# Shaping a nanobody against a Bacillales cytosolic protein

The starting design is a nanobody that sits against helices and neighbouring loops of its target, a cytosolic protein from Bacillales.

Target sequence: MERMSFLDVKDLLRTFGIFIYTGDAIADCELMEDELKELHQAGLIPDQDLYRFALLTIRKRISDIKQNRRFTR

Starting nanobody: EVQLLESGGGEVQPGGSLRLSCAASGFTFSRNLMSWYRQAPGKQREWVSTILNSRIKTYAESVKGRFTISRDNAKNTLYLQMSSLRAEDTAVYYCAAIVVDDDGESVYIYWGQGTLVTVKP

Numbering runs sequentially along each chain, without an antibody scheme. Every structure and change in binding here comes from computation, not measurement.

The binder's Leu33 (CDR1) and Leu52 (CDR2) cover target Leu12, while Leu33 and CDR3 surround target Phe16. Binder Asn53, Arg55 and Ile56 gather at target Asp8, and binder Trp47, Thr58 and Lys64 meet the target's stretch from Pro46 to Leu50. Each variant is made from, and compared with, the best so far: the working design.

## 1. I56N

Predicted binding after I56N is far worse than that of the starting design. Binder Ile56, in CDR2, rests against target Met4 and Asp8; with asparagine, the binder finds no reliable placement. A polar amide is probably a poor substitute for hydrocarbon beside methionine.

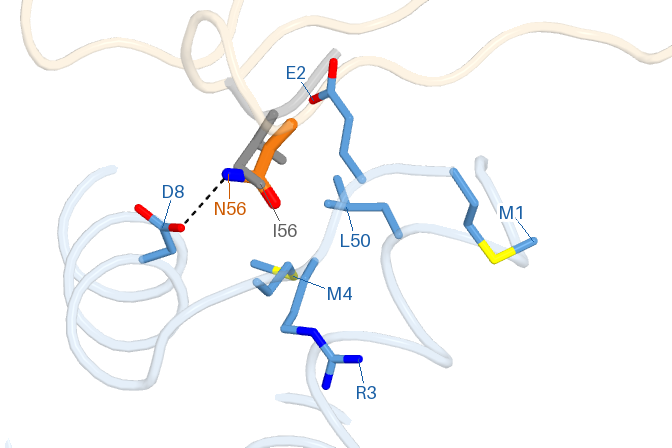
I56N near target Met4 and Asp8, with the old side chain gray, the new one orange and target residues blue. In every panel, a dashed line is a polar contact in that particular model; the discussion ignores those that don't recur across predictions.

## 2. L33M

Next to the working design, the L33M variant is predicted to bind about equally well. Methionine keeps leucine's contacts with target Leu12 and Phe16 and adds Thr15, while binder Thr58 loses target Leu50. A flexible hydrophobic chain seems an adequate substitute, but leucine stays.

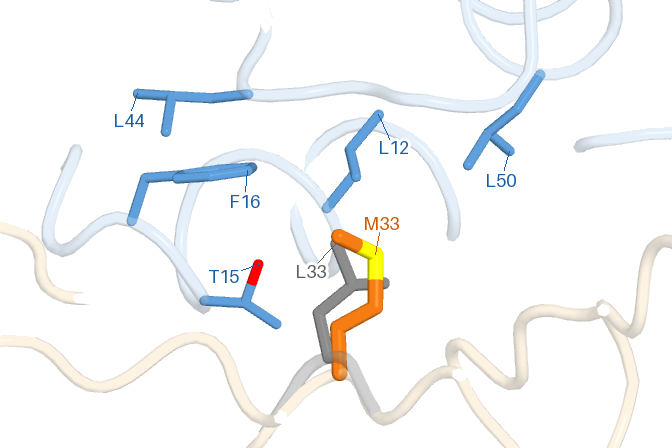
L33M beside target Leu12, Thr15 and Phe16.

## 3. R31W and L52Y

The R31W, L52Y variant is expected to bind far worse. Binder Arg31 only grazes target Thr15, whereas Leu52 lies against target Leu12. With both aromatics, no convincing complex emerges. Crowding at position 52 is plausible, but either mutation could be responsible.

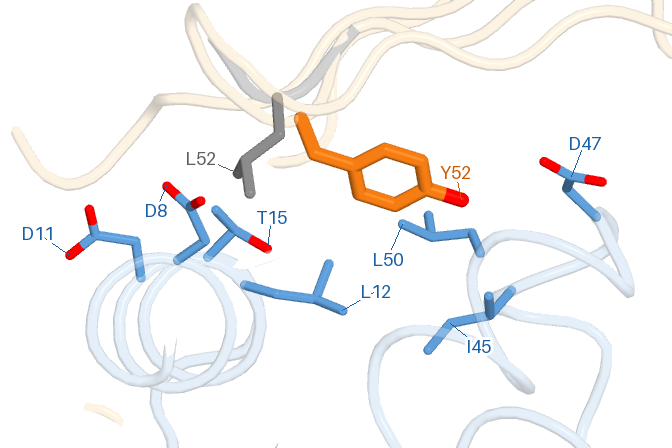
L52Y, overlaid on the earlier design's pose, near target Asp11, Leu12 and Thr15.

## 4. L33E and T58R

Modelled binding after L33E and T58R is far worse than the working design's. Binder Leu33 covers hydrophobic residues and Thr58 hydrogen-bonds to target Asp47, but their replacements cannot be placed with confidence. Burying glutamate's charge may be costly, as may accommodating the long arginine.

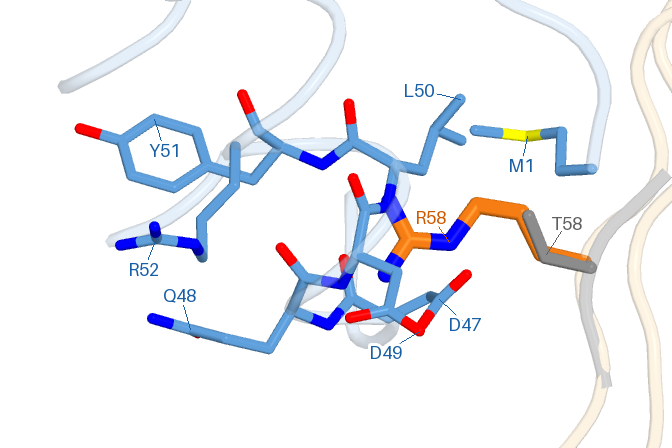
T58R, overlaid on the earlier design's pose, near target Asp47, Asp49 and Leu50.

## 5. R31E and N32S

Compared with the working design, the R31E, N32S variant is predicted to bind better. In CDR1, binder residue 31 skims target Thr15 before and after, and Ser32 now brushes it where asparagine has no consistent contact. Such faint contacts do not explain the gain. Both mutations are carried forward.

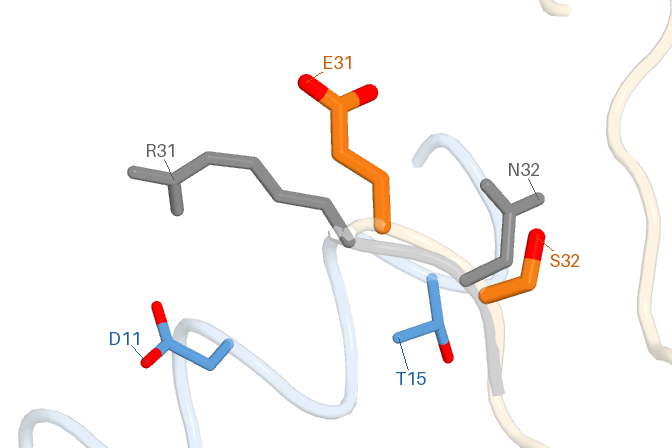
R31E and N32S near target Asp11 and Thr15.

## 6. N53R

The N53R variant is expected to bind far worse. Binder Asn53, in CDR2, hydrogen-bonds to target Asp8, and arginine leaves the binding mode uncertain. Although its charge complements aspartate, arginine may be too long for this spot.

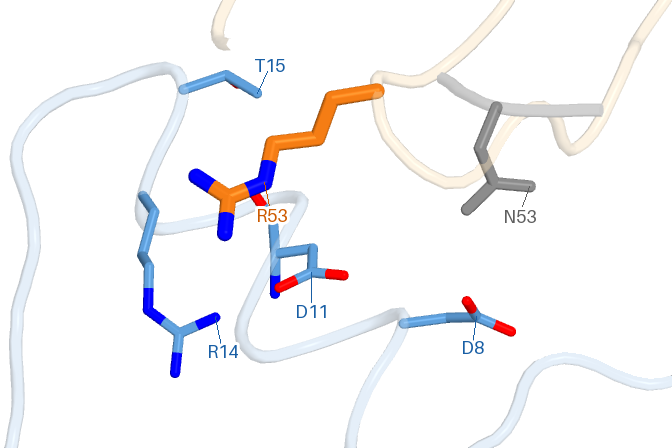
N53R, overlaid on the earlier design's pose, near target Asp8, Asp11 and Arg14.

## 7. L33Y

Computed binding after L33Y falls far below the working design's. In that design, binder Leu33 contacts target Leu12, Thr15, Phe16, Pro46 and Leu50. Tyrosine loses Phe16 and Pro46, and binder Thr58 loses target Leu50. The rigid ring probably fits this hydrophobic patch poorly.

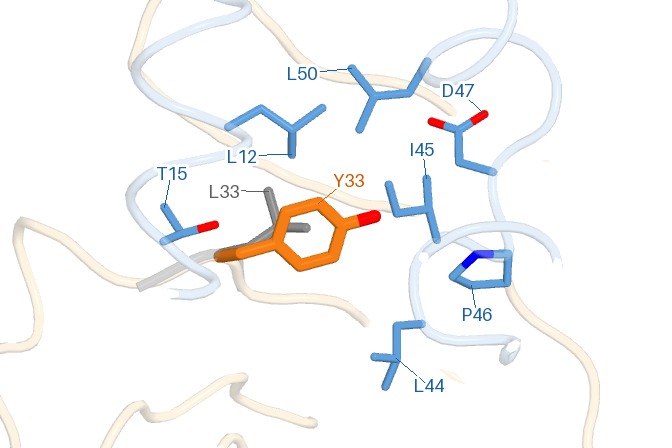
L33Y among target Leu12, Thr15, Pro46 and Leu50.

## 8. E31R

Next to the working design, the E31R variant binds about equally well in the prediction. Either side chain only grazes target Thr15, though binder Thr58 gains target Met1. Since restoring arginine changes little, the earlier gain probably comes from N32S. Glu31 stays in the working design.

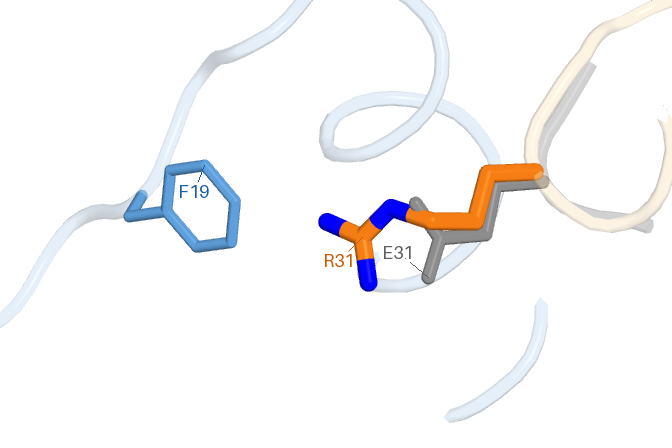
E31R shown with target Phe19.

## 9. K57Y

The K57Y variant is expected to bind about as well as the working design. Binder Lys57, in CDR2, hardly reaches target Met1, while tyrosine leans on it and hydrogen-bonds to its backbone. A chain end is often mobile, so holding it may be worth little. Lysine stays.

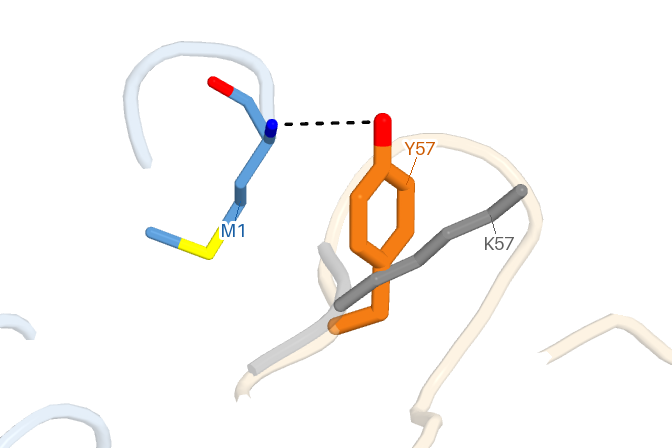
K57Y beside target Met1.

## 10. L33T

Predicted binding after L33T is far worse than the working design's. Threonine trades leucine's broad packing for a hydrogen bond to target Thr15, and binder Thr58 exchanges target Leu50 for Met1. The polar bond apparently cannot repay the lost hydrophobic coverage.

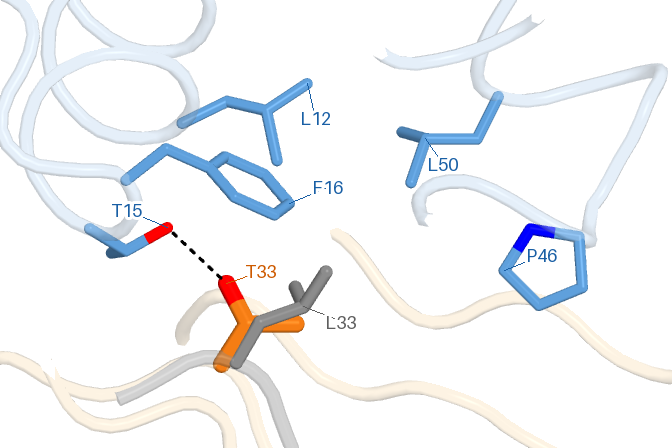
L33T near target Leu12, Thr15 and Phe16.

## 11. L33F

Against the working design, the L33F variant is modelled to bind far worse. Phenylalanine retains target Leu12, Phe16 and Leu50 but loses Thr15 and Pro46. Because it fares like tyrosine without having a hydroxyl, the ring's shape is the likely problem: hydrophobicity alone seems insufficient.

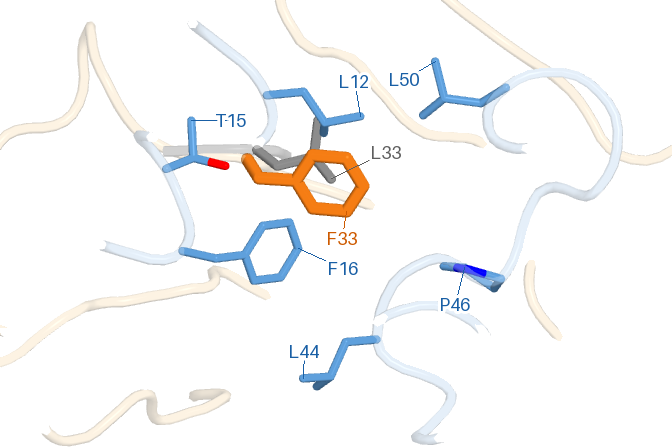
L33F among target Leu12, Phe16, Pro46 and Leu50.

## 12. S32D

The S32D variant is expected to bind far worse. Serine and aspartate both merely brush target Thr15, so the contacts offer no explanation. Aspartate might disturb CDR1 or bring unwelcome charge toward an acidic target surface.

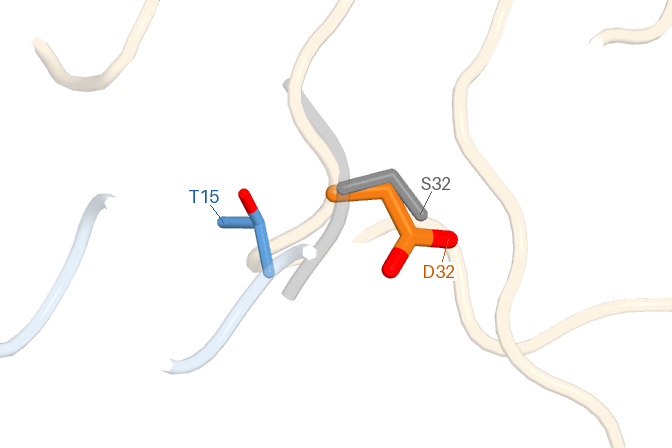
S32D beside target Thr15.

## 13. I56V

Computed binding after I56V is worse than that of the working design. Valine still meets target Met4 and Asp8 but, being a carbon smaller, probably fills the space less well. Together with the larger loss from asparagine, this suggests that both size and hydrophobicity matter here.

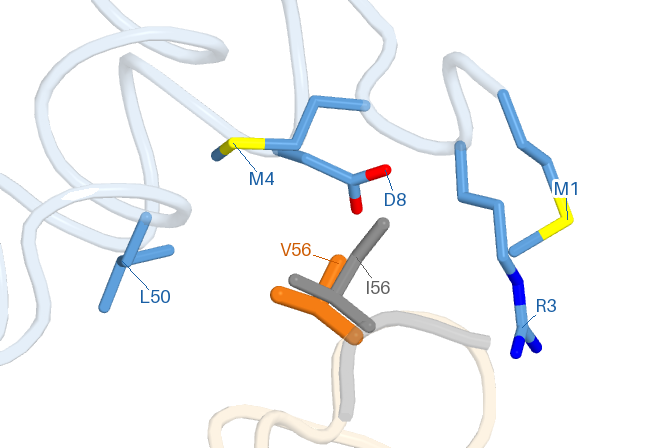
I56V near target Met4 and Asp8.

## 14. L52V and I56V

Next to the working design, the L52V, I56V variant is predicted to bind worse. Binder residue 52 keeps target Asp11 and Leu12 but swaps Asp8 for Leu50, while residue 56 keeps its partners. Binder Asn53 gains a hydrogen bond to target Asp11, and binder Leu33 loses target Leu12. I56V is unfavorable alone, so we learn only that L52V does not rescue it.

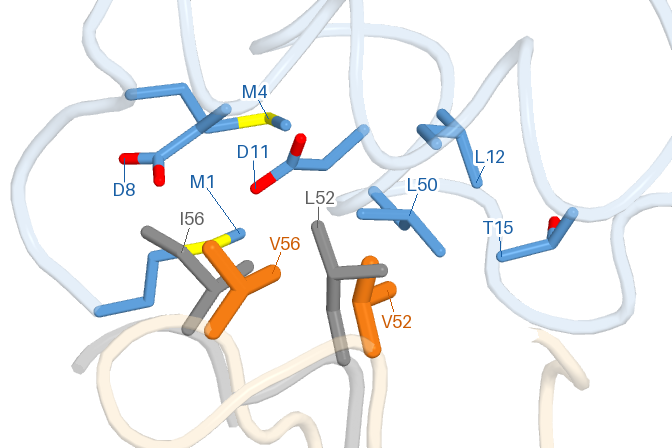
L52V and I56V near target Met4, Asp8, Asp11 and Leu12.

## 15. S35Y

The S35Y variant is expected to bind better. Binder Ser35, at the end of CDR1, scarcely reaches target Pro46. Tyrosine lies against that proline and hydrogen-bonds to the backbone of target Leu44, while binder Thr58 gains target Met1. The ring probably fills unused space, with its hydroxyl anchoring the target loop. S35Y joins the working design.

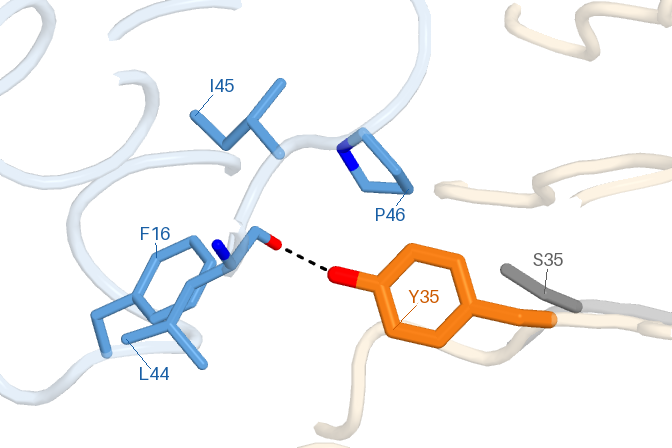
S35Y beside target Leu44 and Pro46.

## 16. I98V

Modelled binding after I98V is on par with the working design's. Either side chain at this CDR3 position contacts target Phe16, and binder Ile109 picks up target Leu44. Neighbouring hydrophobic residues may compensate for the trimming. Isoleucine is retained.

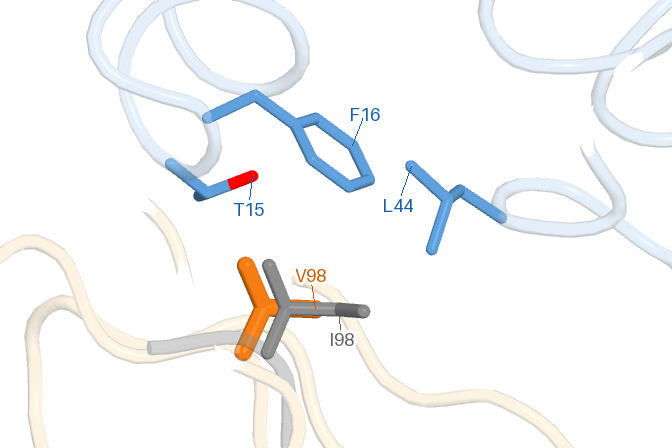
I98V near target Phe16 and Leu44.

## 17. T58N

Compared with the working design, the T58N variant is predicted to bind better. In CDR2, asparagine gives up threonine's contact with target Leu50, keeps Met1 and the hydrogen bond to Asp47, and adds a hydrogen bond to Asp49. Binder Thr50 also settles against target Asp47, and binder Ile56 replaces Arg55 in packing against target Glu2. An amide spanning both aspartates plausibly explains the gain. T58N is carried forward.

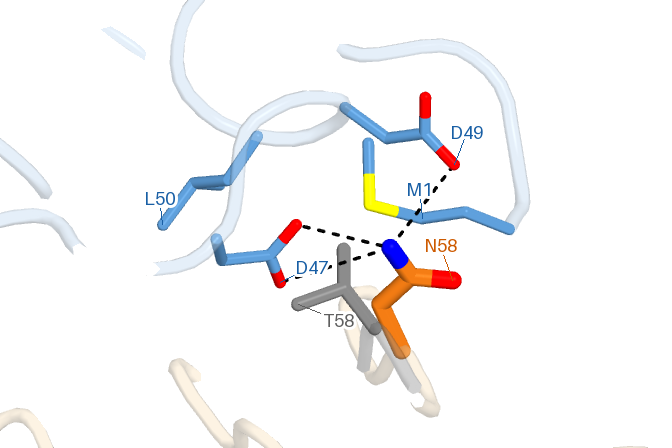
T58N near target Met1, Asp47, Asp49 and Leu50.

## 18. R55F

The R55F variant is expected to bind worse. Binder Arg55, in CDR2, forms salt bridges with target Glu2 and Asp8. Phenylalanine makes no lasting contact, and binder Ile56 loses target Glu2. The missing charge pairing is the likely cost, and arginine stays.

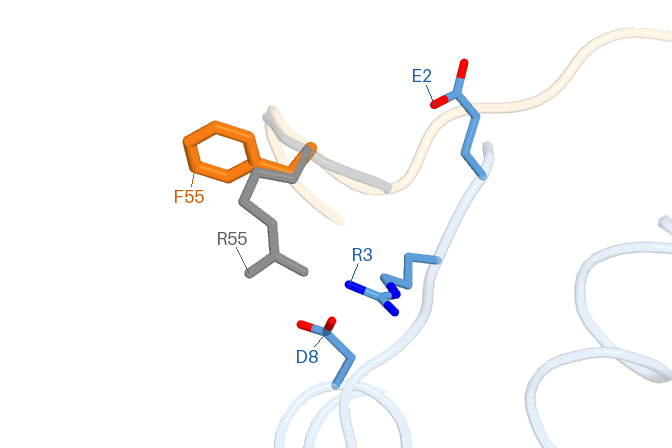
R55F near target Glu2 and Asp8.

## The final design and what the target favors

The best design carries R31E, N32S, S35Y and T58N. Its interface is confidently modelled, and it is predicted to bind far better than the start.

Final nanobody: EVQLLESGGGEVQPGGSLRLSCAASGFTFSESLMYWYRQAPGKQREWVSTILNSRIKNYAESVKGRFTISRDNAKNTLYLQMSSLRAEDTAVYYCAAIVVDDDGESVYIYWGQGTLVTVKP

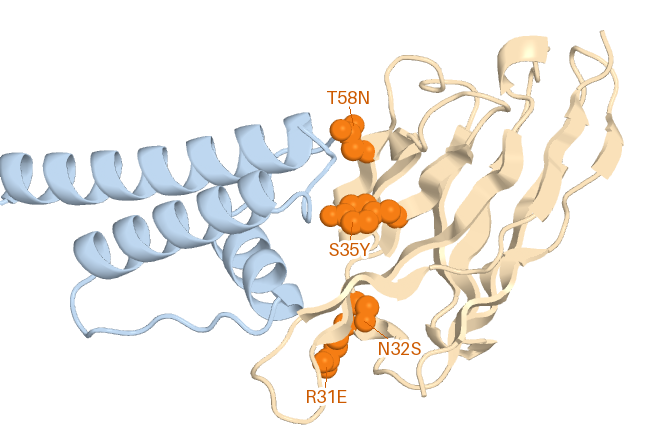
The final complex, with the target pale blue, the binder pale orange and side chains that differ from the start as orange spheres.

The predictions favor a hydrophobic core over target Leu12 and Phe16, supplied by binder Leu33, Leu52, Ile98, Val100 and Val107. Position 33 suits leucine or methionine, and position 98 tolerates valine. Beside target Met4, position 56 prefers isoleucine.

Around that core, they favor well-matched polar groups on the binder: Tyr35 reaching target Pro46 and the Leu44 backbone, Asn58 bridging target Asp47 and Asp49, and Arg55 pairing with target Glu2 and Asp8. Serine appears best among the residues tried at binder position 32, for unclear reasons, while positions 31 and 57 seem permissive.

On the binder, the predictions argue against aromatic or small polar residues at 33, aspartate at 32, arginine at 53, a smaller or polar residue at 56, and trading the positive charge at 55 for a hydrophobic ring.